# Side-chain replacements in a minibinder against a PIN domain-containing protein

The target is a PIN domain-containing protein from Ascaridoidea.

Target sequence: MPYAQARFKNIPERPSSGATKASEKTPYIEEMCSRTKVFAVARRQLGMQAVVLDSCVFIWVGERRRLDALGFAHAARGATLLEGASRLHVDTLACGIGRLFPRKQVFFSTDLNTDDVDFWADVIKCIAEEVRSSPDFYGVSINVSA

Starting binder sequence: MDDEEYEEKKDKKMNRIFRALADETKDDDMREFIFEQAYLALDLMMREFGFDFDDEEDDEDDDEDDEYWEELKRMRREFRRRARRR

Here is the predicted structure of the unmutated complex.
Amino acid sequence: MPYAQARFKNIPERPSSGATKASEKTPYIEEMCSRTKVFAVARRQLGMQAVVLDSCVFIWVGERRRLDALGFAHAARGATLLEGASRLHVDTLACGIGRLFPRKQVFFSTDLNTDDVDFWADVIKCIAEEVRSSPDFYGVSINVSA
Amino acid sequence: MDDEEYEEKKDKKMNRIFRALADETKDDDMREFIFEQAYLALDLMMREFGFDFDDEEDDEDDDEDDEYWEELKRMRREFRRRARRR
């Protein structure tokens, strides 16, 4: 539905003459958060860059800061948006990572060129550990009934 | 690299992403929303963290002038070889 530019802070402060209030709060601007990590997997140093937006998370893992492959996942369904290396199943990787963010859309990108299942399992495990160690940053709930 | 060359490379990749999304969902609102999130995230990755796309994109998939999504499916078999439009 229509949203004019009501989100910018162009709220007039007119001198009051007929004190009626629209009981509406000013929308908040979402803060974007990003984090850089380095993983050691199979004797390789891999970079991880995460960007967390309100409705999605974008995760890159790789060695050369290249966005060669791009996968998307939401609600256990994955898609390939950029194919990259021909043997890489980036949609499946995005789905695996997407399980960490059940309420978000997930983008996963990589410049790695391998289809080694054990390697990718280790990479996803590193991502899962990072997410679980910083749930506030990634916008995920750790629901613990104390 | 020149700003115009950078924007052309980015636009080409975003167009491929847009087309892939059109294949994955028929919901126009959902597709637009996902595309906007992808665009925002990719732009941030490139501007803030220095990421780039693959340099070797010389395959000529005939994507020029496509407001014609419906026709693109029909034309794929025939117009690929006609990448040399003047």
């Amino acid at each position: 539905m229509p949203y004019a530019q009501a989100r910018f802070k162009n709220i007039p402060e007119r001198p009051s003459s007929g004190a009626t209030k629209a009981s509406e709060k000013t929308p908040y601007i979402e803060e974007m958060c990003s984090r850089t990590k380095v993983f050691a997997v199979a004797r390789r140093q891999l970079g991880m860059q995460a960007v967390v937006l309100d409705s999605c998370v974008f995760i890159w893992v790789g060695e050369r800061r290249r966005l060669d492959a791009l996968g998307f996942a939401h609600a256990a369904r994955g898609a390939t948006l950029l194919e990259g290396a021909s043997r890489l199943h980036v949609d499946t990787l995005a789905c695996g990572i997407g399980r960490l963010f059940p309420r978000k859309q997930v983008f996963f990108s990589t410049d790695l060129n391998t289809d080694d299942v054990d390697f990718w399992a280790d990479v996803i495990k590193c991502i899962a550990e990072e997410v679980r160690s910083s749930p506030d940053f990634y916008g995920v709930s750790i629901n613990v009934s104390a | 690299m020149d700003d115009e060359e950078y924007e052309e490379k980015k636009d080409k990749k975003m167009n491929r992403i847009f087309r892939a999304l059109a294949d994955e969902t028929k919901d126009d609102d959902m597709r637009e929303f996902i595309f906007e999130q992808a665009y925002l995230a990719l732009d941030l990755m490139m501007r803030e963290f220095g990421f780039d796309f693959d340099d070797e994109e010389d395959d000529e998939d005939d994507d020029e002038d496509d407001e014609y999504w419906e026709e693109l499916k029909r034309m794929r078999r025939e117009f690929r070889r006609r990448a040399r439009r003047r």

All structures and binding effects described here are predicted by computation, and none has been measured.

## Leu40Ala and Asp52Glu

Binder Leu40, on helix 2, grazes the target's Leu53, while loop residue Asp52 forms backbone-to-backbone hydrogen bonds with target Arg65 and Leu67. Replacing them with alanine and glutamate is predicted to strengthen binding, and this candidate becomes the working design. The binder shifts, but both positions keep their partners, so the contacts do not explain the gain.

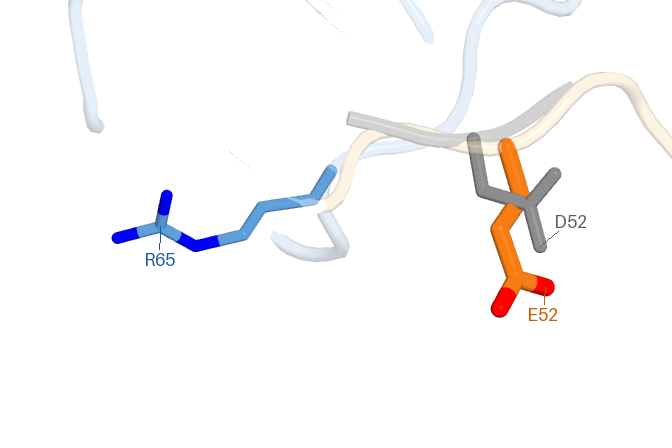
Asp52Glu beside target Arg65, with the old binder laid onto the new pose, the old side chain gray, the new one orange and the target blue. Each close-up shows one of several predicted models, with close polar atoms joined by dashes; only those that persist from model to model count as bonds in the text.

## Tyr39Trp and Phe49Asn

On binder helix 2, Tyr39 has no lasting target contact; Phe49 rests against target Ser34 and Gln49 and makes a backbone hydrogen bond to Arg65. The calculation disfavors the pair. Asn49 keeps the Arg65 bond and hydrogen-bonds to Gln49 but leaves Ser34, while Trp39 finds no partner. A new polar bond may not repay the loss of aromatic packing.

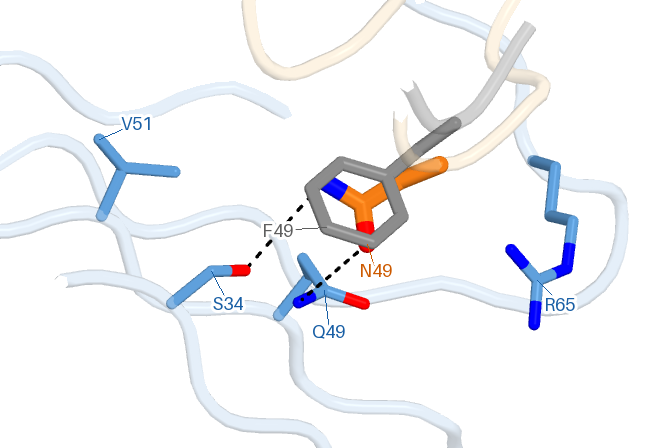
Phe49Asn with target Ser34, Gln49, Val51 and Arg65.

## Ile34Asn and Tyr39Ala

Binder Ile34, on helix 2, lies against the target's Phe72 and Phe107, whereas Tyr39 is unengaged. This candidate is a much poorer predicted binder. Asn34 makes a backbone hydrogen bond to target Gln105 but touches neither ring, and Ala39 stays free. A polar amide probably suits this aromatic patch badly.

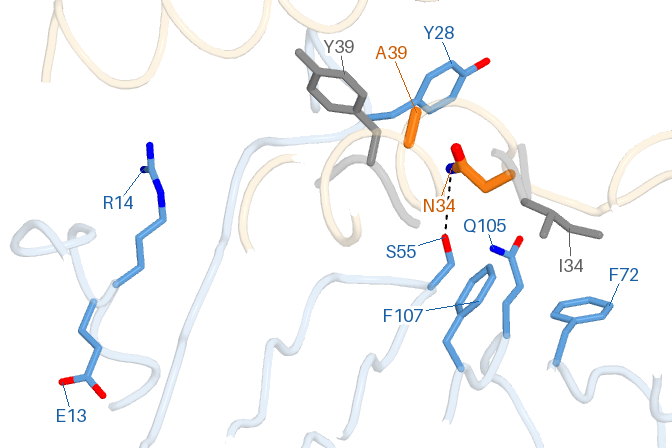
Ile34Asn and Tyr39Ala, with target residues including Phe72, Gln105 and Phe107.

## Ala20Phe and Phe53Trp

Ala20 on binder helix 1 touches target Leu81, and Phe53 in the binder's loop touches target Leu67 and Leu82. With both enlarged, the modelled interaction gets much weaker. The new rings keep those partners and Phe20 adds target Thr80, but binder Glu24 leaves target Ala79. The extra bulk may push the binder out of a better fit.

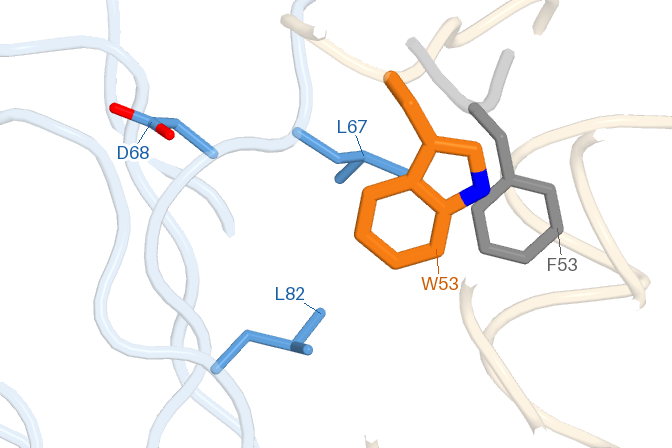
Phe53Trp with target Leu67, Asp68 and Leu82.

## Asn15Phe and Gln37Val

Binder Asn15, on helix 1, makes no persistent contact, while Gln37 on helix 2 meets target Cys56 and Phe107. The replacements are strongly disfavored by the calculation. Val37 retains only Cys56, and Phe15 gains nothing. A short, branched valine probably lacks the reach needed here.

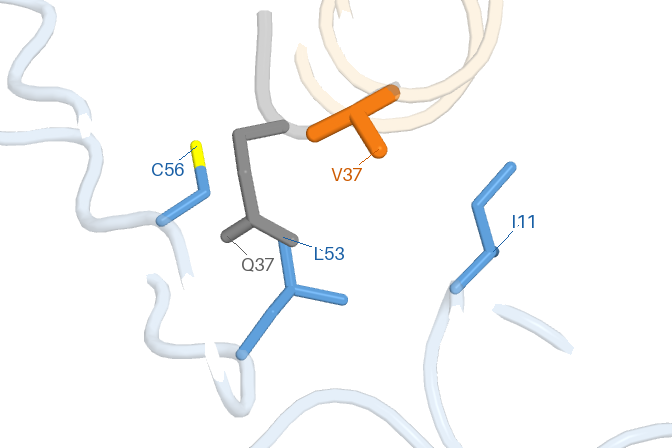
Gln37Val with target Ile11, Leu53 and Cys56, the old binder superposed on the new pose.

## Ala20Phe and Leu21Pro

Both of these helix 1 residues lean on the target's Leu81. The candidate is far inferior by the score. No reliable placement emerges, so its contacts cannot be read. Proline lacks the backbone amide hydrogen a helix uses and may distort helix 1, although Phe20 could also contribute.

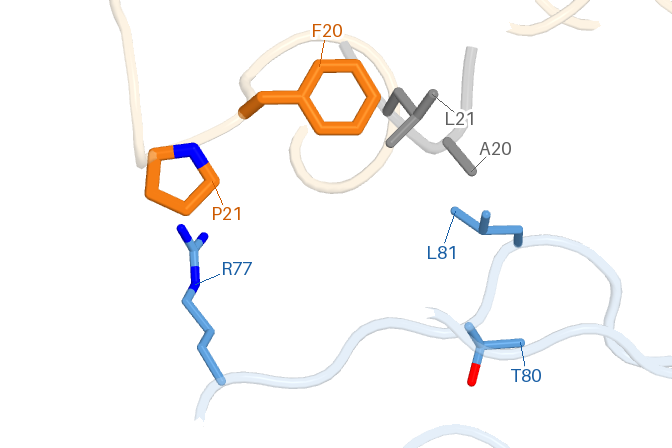
Leu21Pro and Ala20Phe laid onto the earlier design's pose, with target Arg77, Thr80 and Leu81.

## Tyr39Glu and Glu52Leu

Binder Tyr39 has no regular partner, and the backbone of Glu52 pairs with target Arg65 and Leu67. Predicted binding is essentially unchanged, so the working design stays. Glu39 remains free, Leu52 keeps only the Arg65 bond, and binder Met45 picks up target Leu67. Position 52 may tolerate the change because it works mainly through its backbone.

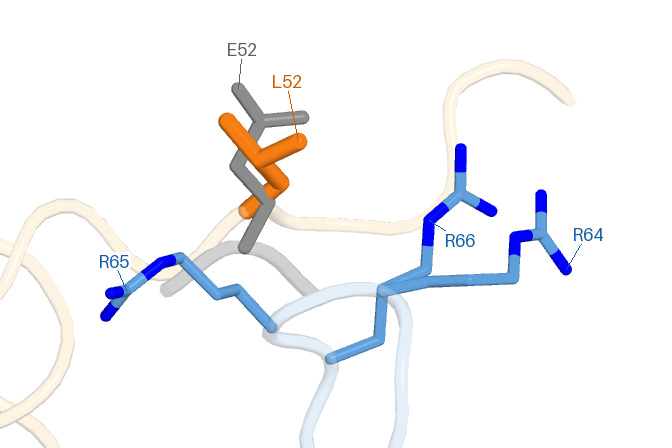
Glu52Leu with target Arg64, Arg65 and Arg66.

## Phe35His and Leu44Glu

On binder helix 2, Phe35 makes no sustained contact and Leu44 touches target Val51. The calculation favors this candidate, and both replacements enter the working design. His35 stays unengaged, while Glu44 lies against target Met32. As the binder shifts, its Phe33 gains target Tyr28, Ile29 and Asp54. This new seating may explain the improvement, though neither replacement can be credited alone.

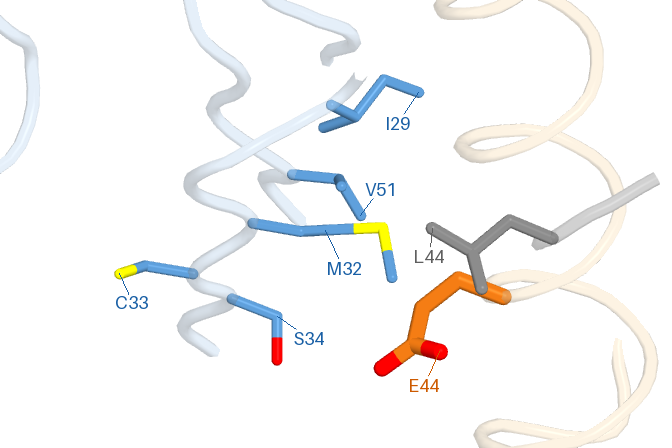
Leu44Glu with target residues including Ile29, Met32 and Val51.

## Ala41Leu and Phe49His

Binder Ala41, on helix 2, faces target Phe58, and Phe49 covers target Ser34 and Gln49. The pair is predicted to weaken binding greatly. The complex is too uncertain to assign contacts. Leucine may crowd Phe58, and histidine offers a smaller, more polar ring than phenylalanine.

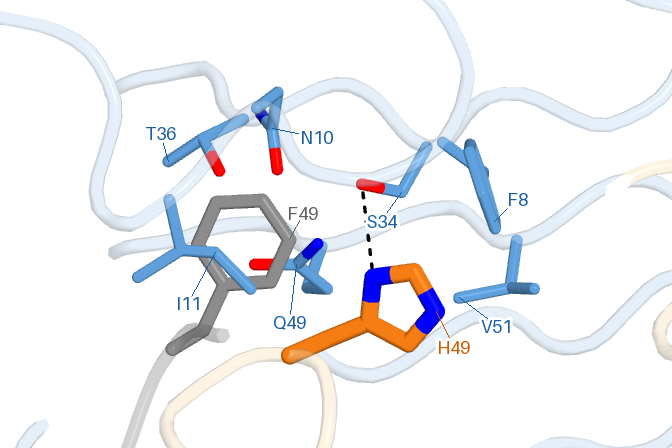
Phe49His with target residues including Ser34, Thr36 and Gln49.

## Ala38Val and Met45Leu

Along binder helix 2, Ala38 touches target Phe107, and Met45 reaches target Gln49, Val51, Phe58 and Trp60. The modelled interaction becomes much weaker. Val38 keeps Phe107, but Leu45 misses Trp60, and binder Asp28 loses its hydrogen bond to target His74. Branched side chains may fit this face less well than small alanine and flexible methionine.

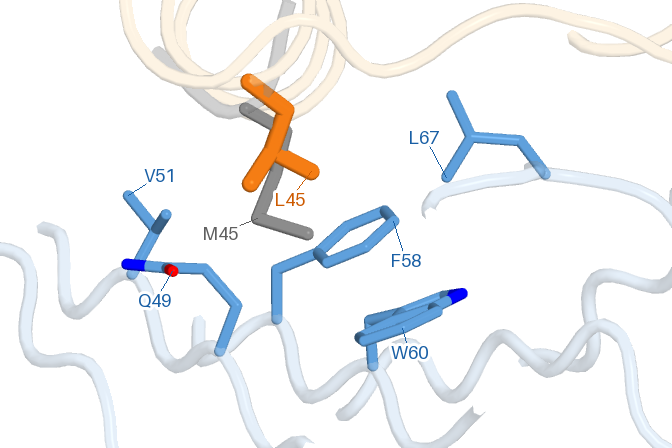
Met45Leu with target Gln49, Val51, Phe58, Trp60 and Leu67.

## Phe49His and Ala83Arg

Binder Phe49 sits against target Ser34 and Gln49; Ala83, on helix 3, has no stable target contact. The result is a far poorer predicted binder, with no dependable bound arrangement. His49 is the likelier cause, since it alters an interface position, but it is not tested alone.

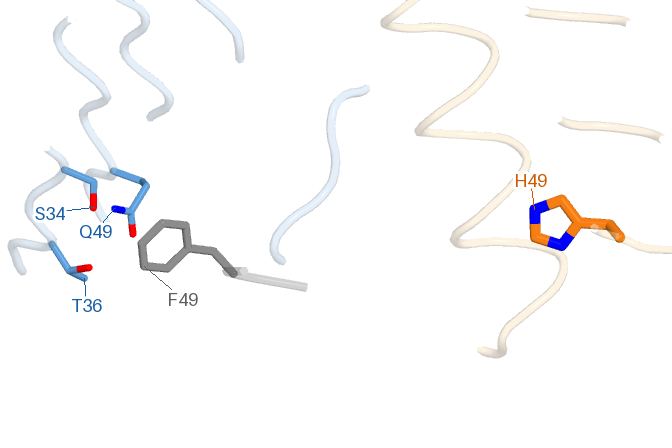
Phe49His placed on the earlier design's pose, with target Ser34, Thr36 and Gln49.

## Glu36Ala and Glu44Leu

These helix 2 glutamates touch the target's Tyr28 and Met32, respectively. Removing both is strongly disfavored by the calculation. Ala36 loses contact, and the restored Leu44 meets target Ile29 and Val51. On helix 1, binder Leu21 and Glu24 both leave target Phe72, suggesting that one or both glutamates help set the position of the whole binder.

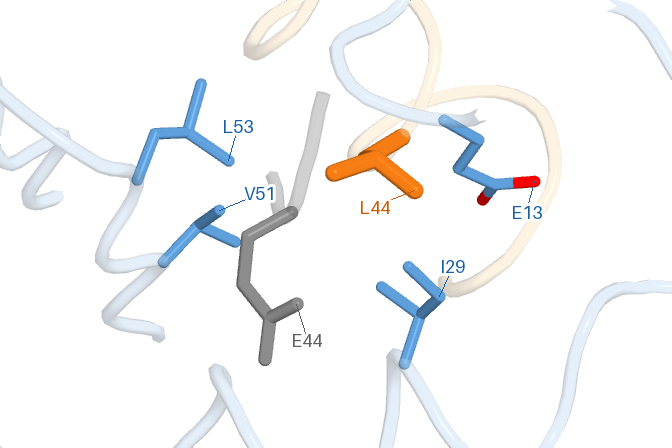
Glu44Leu with target Glu13, Ile29, Val51 and Leu53, the old binder laid onto the new pose.

## Gln37Asn and Asp54Glu

Binder Gln37 now nestles among target Ile29, Leu53, Ser55 and Cys56, hydrogen-bonding to the target backbone from Asp54 to Cys56 and to the Ser55 side chain. The binder's own Asp54 lies against the like-charged target Asp68. By the score, the candidate is far inferior. Asn37 bonds instead to the backbone of target Glu30, and Glu54 leaves the charge mismatch in place. Asparagine, one methylene shorter, probably cannot reach glutamine's network.

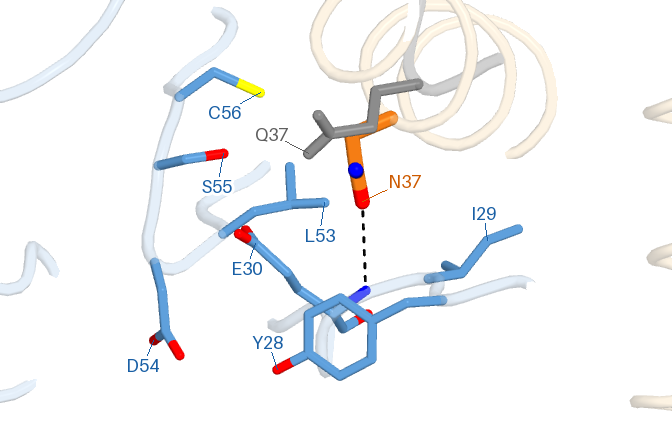
Gln37Asn with target residues including Glu30, Asp54, Ser55 and Cys56.

## Ala38Val and Ala41Leu

The binder's two alanines face target Phe107 and Phe58, respectively. Enlarging both is predicted to weaken binding sharply. Each keeps its ring partner and Leu41 adds target Val51, yet binder Asp28 loses target His74, and binder Phe33 loses target Ile29 and Asp54. Small side chains probably let helix 2 settle close to the strands.

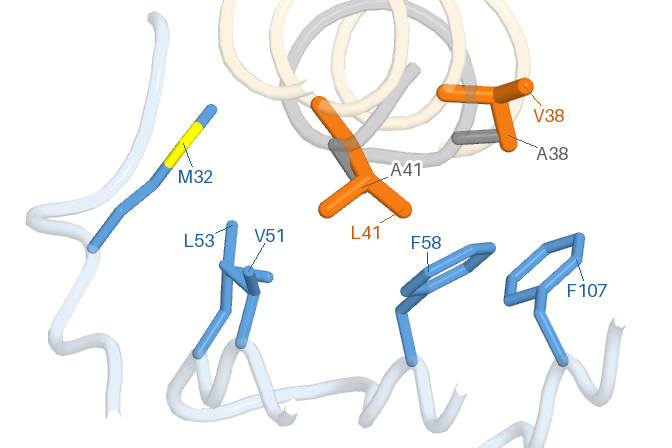
Ala41Leu and Ala38Val with target residues including Val51, Phe58 and Phe107.

## Phe33Lys and Glu52Trp

Binder Phe33, on helix 2, contacts target Tyr28, Ile29 and Asp54. Glu52 makes its backbone bonds and touches target Arg66. The modelled interaction gets weaker. Trp52 preserves those loop contacts, while Lys33 trades the ring's packing for a salt bridge to target Asp54. Binder Gln37 also loses part of its network, so the charge pair seems insufficient compensation.

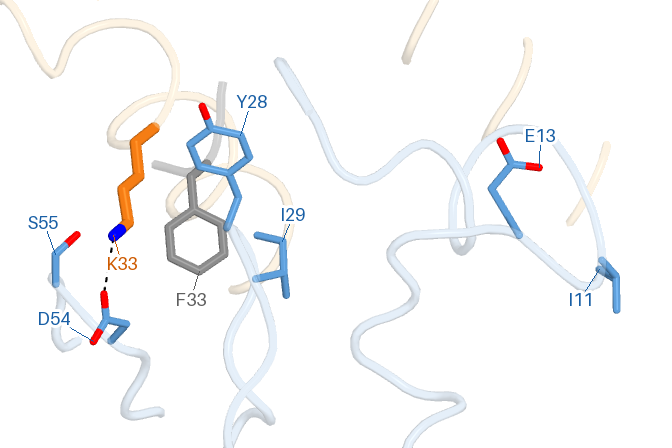
Phe33Lys with target residues including Tyr28, Ile29 and Asp54.

## Phe33Tyr and Phe51Trp

Binder Phe33 rests on target Tyr28, Ile29 and Asp54, and loop residue Phe51 sits among target Gln49, Trp60, Arg65 and Leu67. The calculation strongly disfavors the replacements. Tyr33 hydrogen-bonds to target Asp54 and touches Ser55, leaving Tyr28 and Ile29. Trp51 exchanges Gln49 and Trp60 for target Phe58. Aromatic character alone appears insufficient at one or both sites.

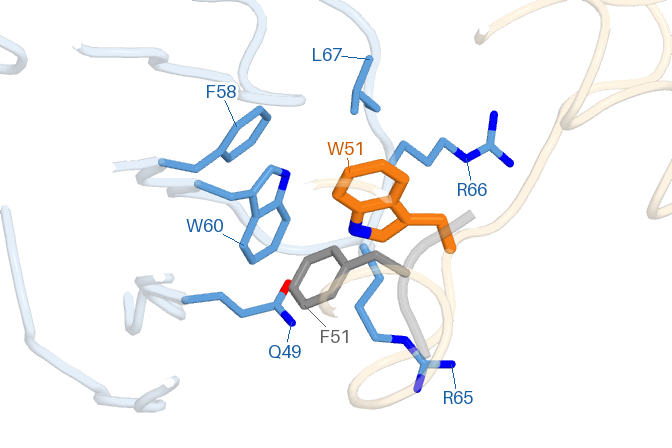
Phe51Trp with target residues including Gln49, Phe58, Trp60 and Leu67.

## Lys13Leu and Phe53Ile

Lys13 on binder helix 1 only brushes target Leu82, while binder Phe53 engages both Leu67 and Leu82. This is a much poorer predicted binder. Leu13 now presses against Leu82, but Ile53 merely skims target Arg66 and Leu67. Isoleucine probably cannot span the two leucines as the ring does.

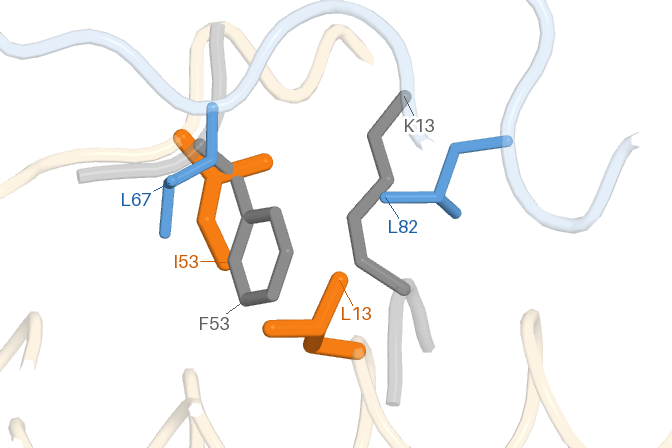
Phe53Ile and Lys13Leu with target Leu67 and Leu82.

## Glu52Gln and Phe53Leu

In the binder's loop, Glu52 bonds to target Arg65 and Leu67 and touches Arg66, while Phe53 bridges target Leu67 and Leu82. The pair is predicted to weaken binding substantially. Gln52 retains the backbone bonds but leaves Arg66, and binder Leu53 reaches only Leu67. Losing the bridge is a plausible cause, perhaps compounded by removing a negative charge near arginine.

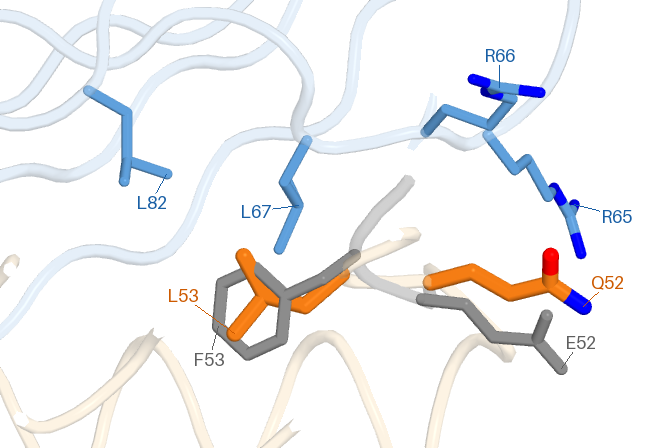
Glu52Gln and Phe53Leu with target Arg65, Arg66, Leu67 and Leu82.

## Gln37Asn and Phe53Tyr

Binder Gln37 hydrogen-bonds to target Asp54, Ser55 and Cys56, and binder Phe53 lies across target Leu67 and Leu82. The candidate is heavily disfavored by the calculation, and its position on the target is unresolved. A shortened amide and a hydroxyl near nonpolar leucines could both be costly, but no contacts are available to check this.

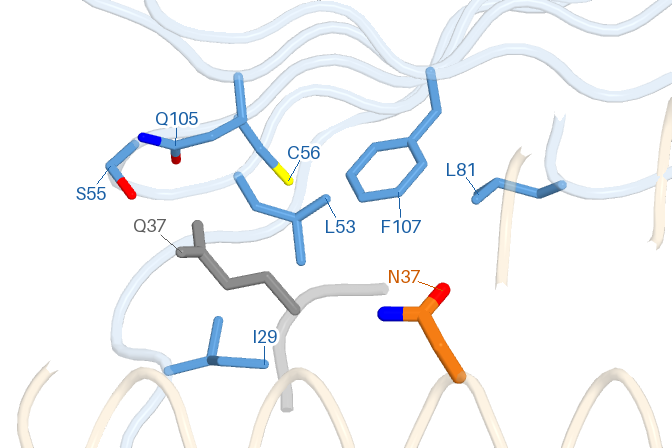
Gln37Asn laid onto the earlier design's pose, with target residues including Ile29, Leu53, Ser55 and Cys56.

## The resulting design

The best design carries Phe35His, Leu40Ala, Leu44Glu and Asp52Glu, and is a far better predicted binder than the starting sequence.

Final binder sequence: MDDEEYEEKKDKKMNRIFRALADETKDDDMREFIHEQAYAALDEMMREFGFEFDDEEDDEDDDEDDEYWEELKRMRREFRRRARRR

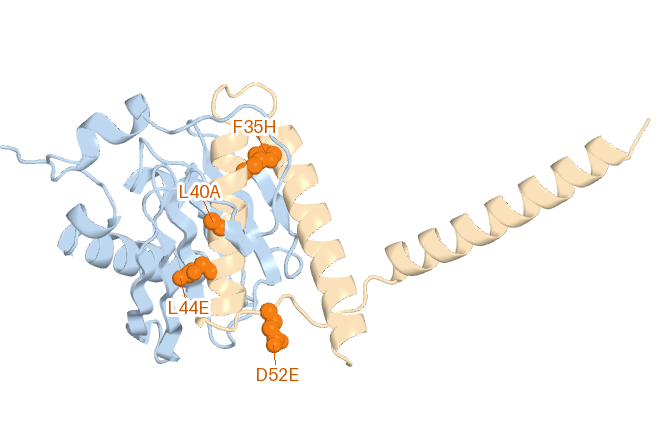
The final complex, with the target pale blue, the binder pale orange and side chains that differ from the start as orange spheres.

## What the predictions favor against this target

The predictions favor close, largely nonpolar packing over the target's strands. On binder helix 1, Ile17, Ala20 and Leu21 gather around target Leu81. On helix 2, the preferred pattern is hydrophobic Ile34 against target Phe72, small Ala38 and Ala41 against target Phe107 and Phe58, and flexible Met45 reaching target Trp60. Phenylalanine is favored at binder positions 33, 49, 51 and 53. Because replacements come in pairs, these individual preferences are inferences.

The favored polar contacts depend on reach and placement. Binder Gln37 bonds to target residues 54 to 56, binder Asp28 bonds to target His74, and binder Asp55 forms a salt bridge with target Arg66. The backbone at binder position 52 pairs with target Arg65 and Leu67, and does so with several different side chains. Glutamates at binder positions 36 and 44 accompany the preferred seating beside target Tyr28 and Met32.

The calculations argue against enlarging the alanines at binder positions 20, 38 and 41, shortening Gln37, making position 34 polar, or placing proline in helix 1. They also discourage exchanging the interface phenylalanines, even for other aromatics. An added hydrogen bond or salt bridge is no assurance of stronger predicted binding when existing packing is lost along the way.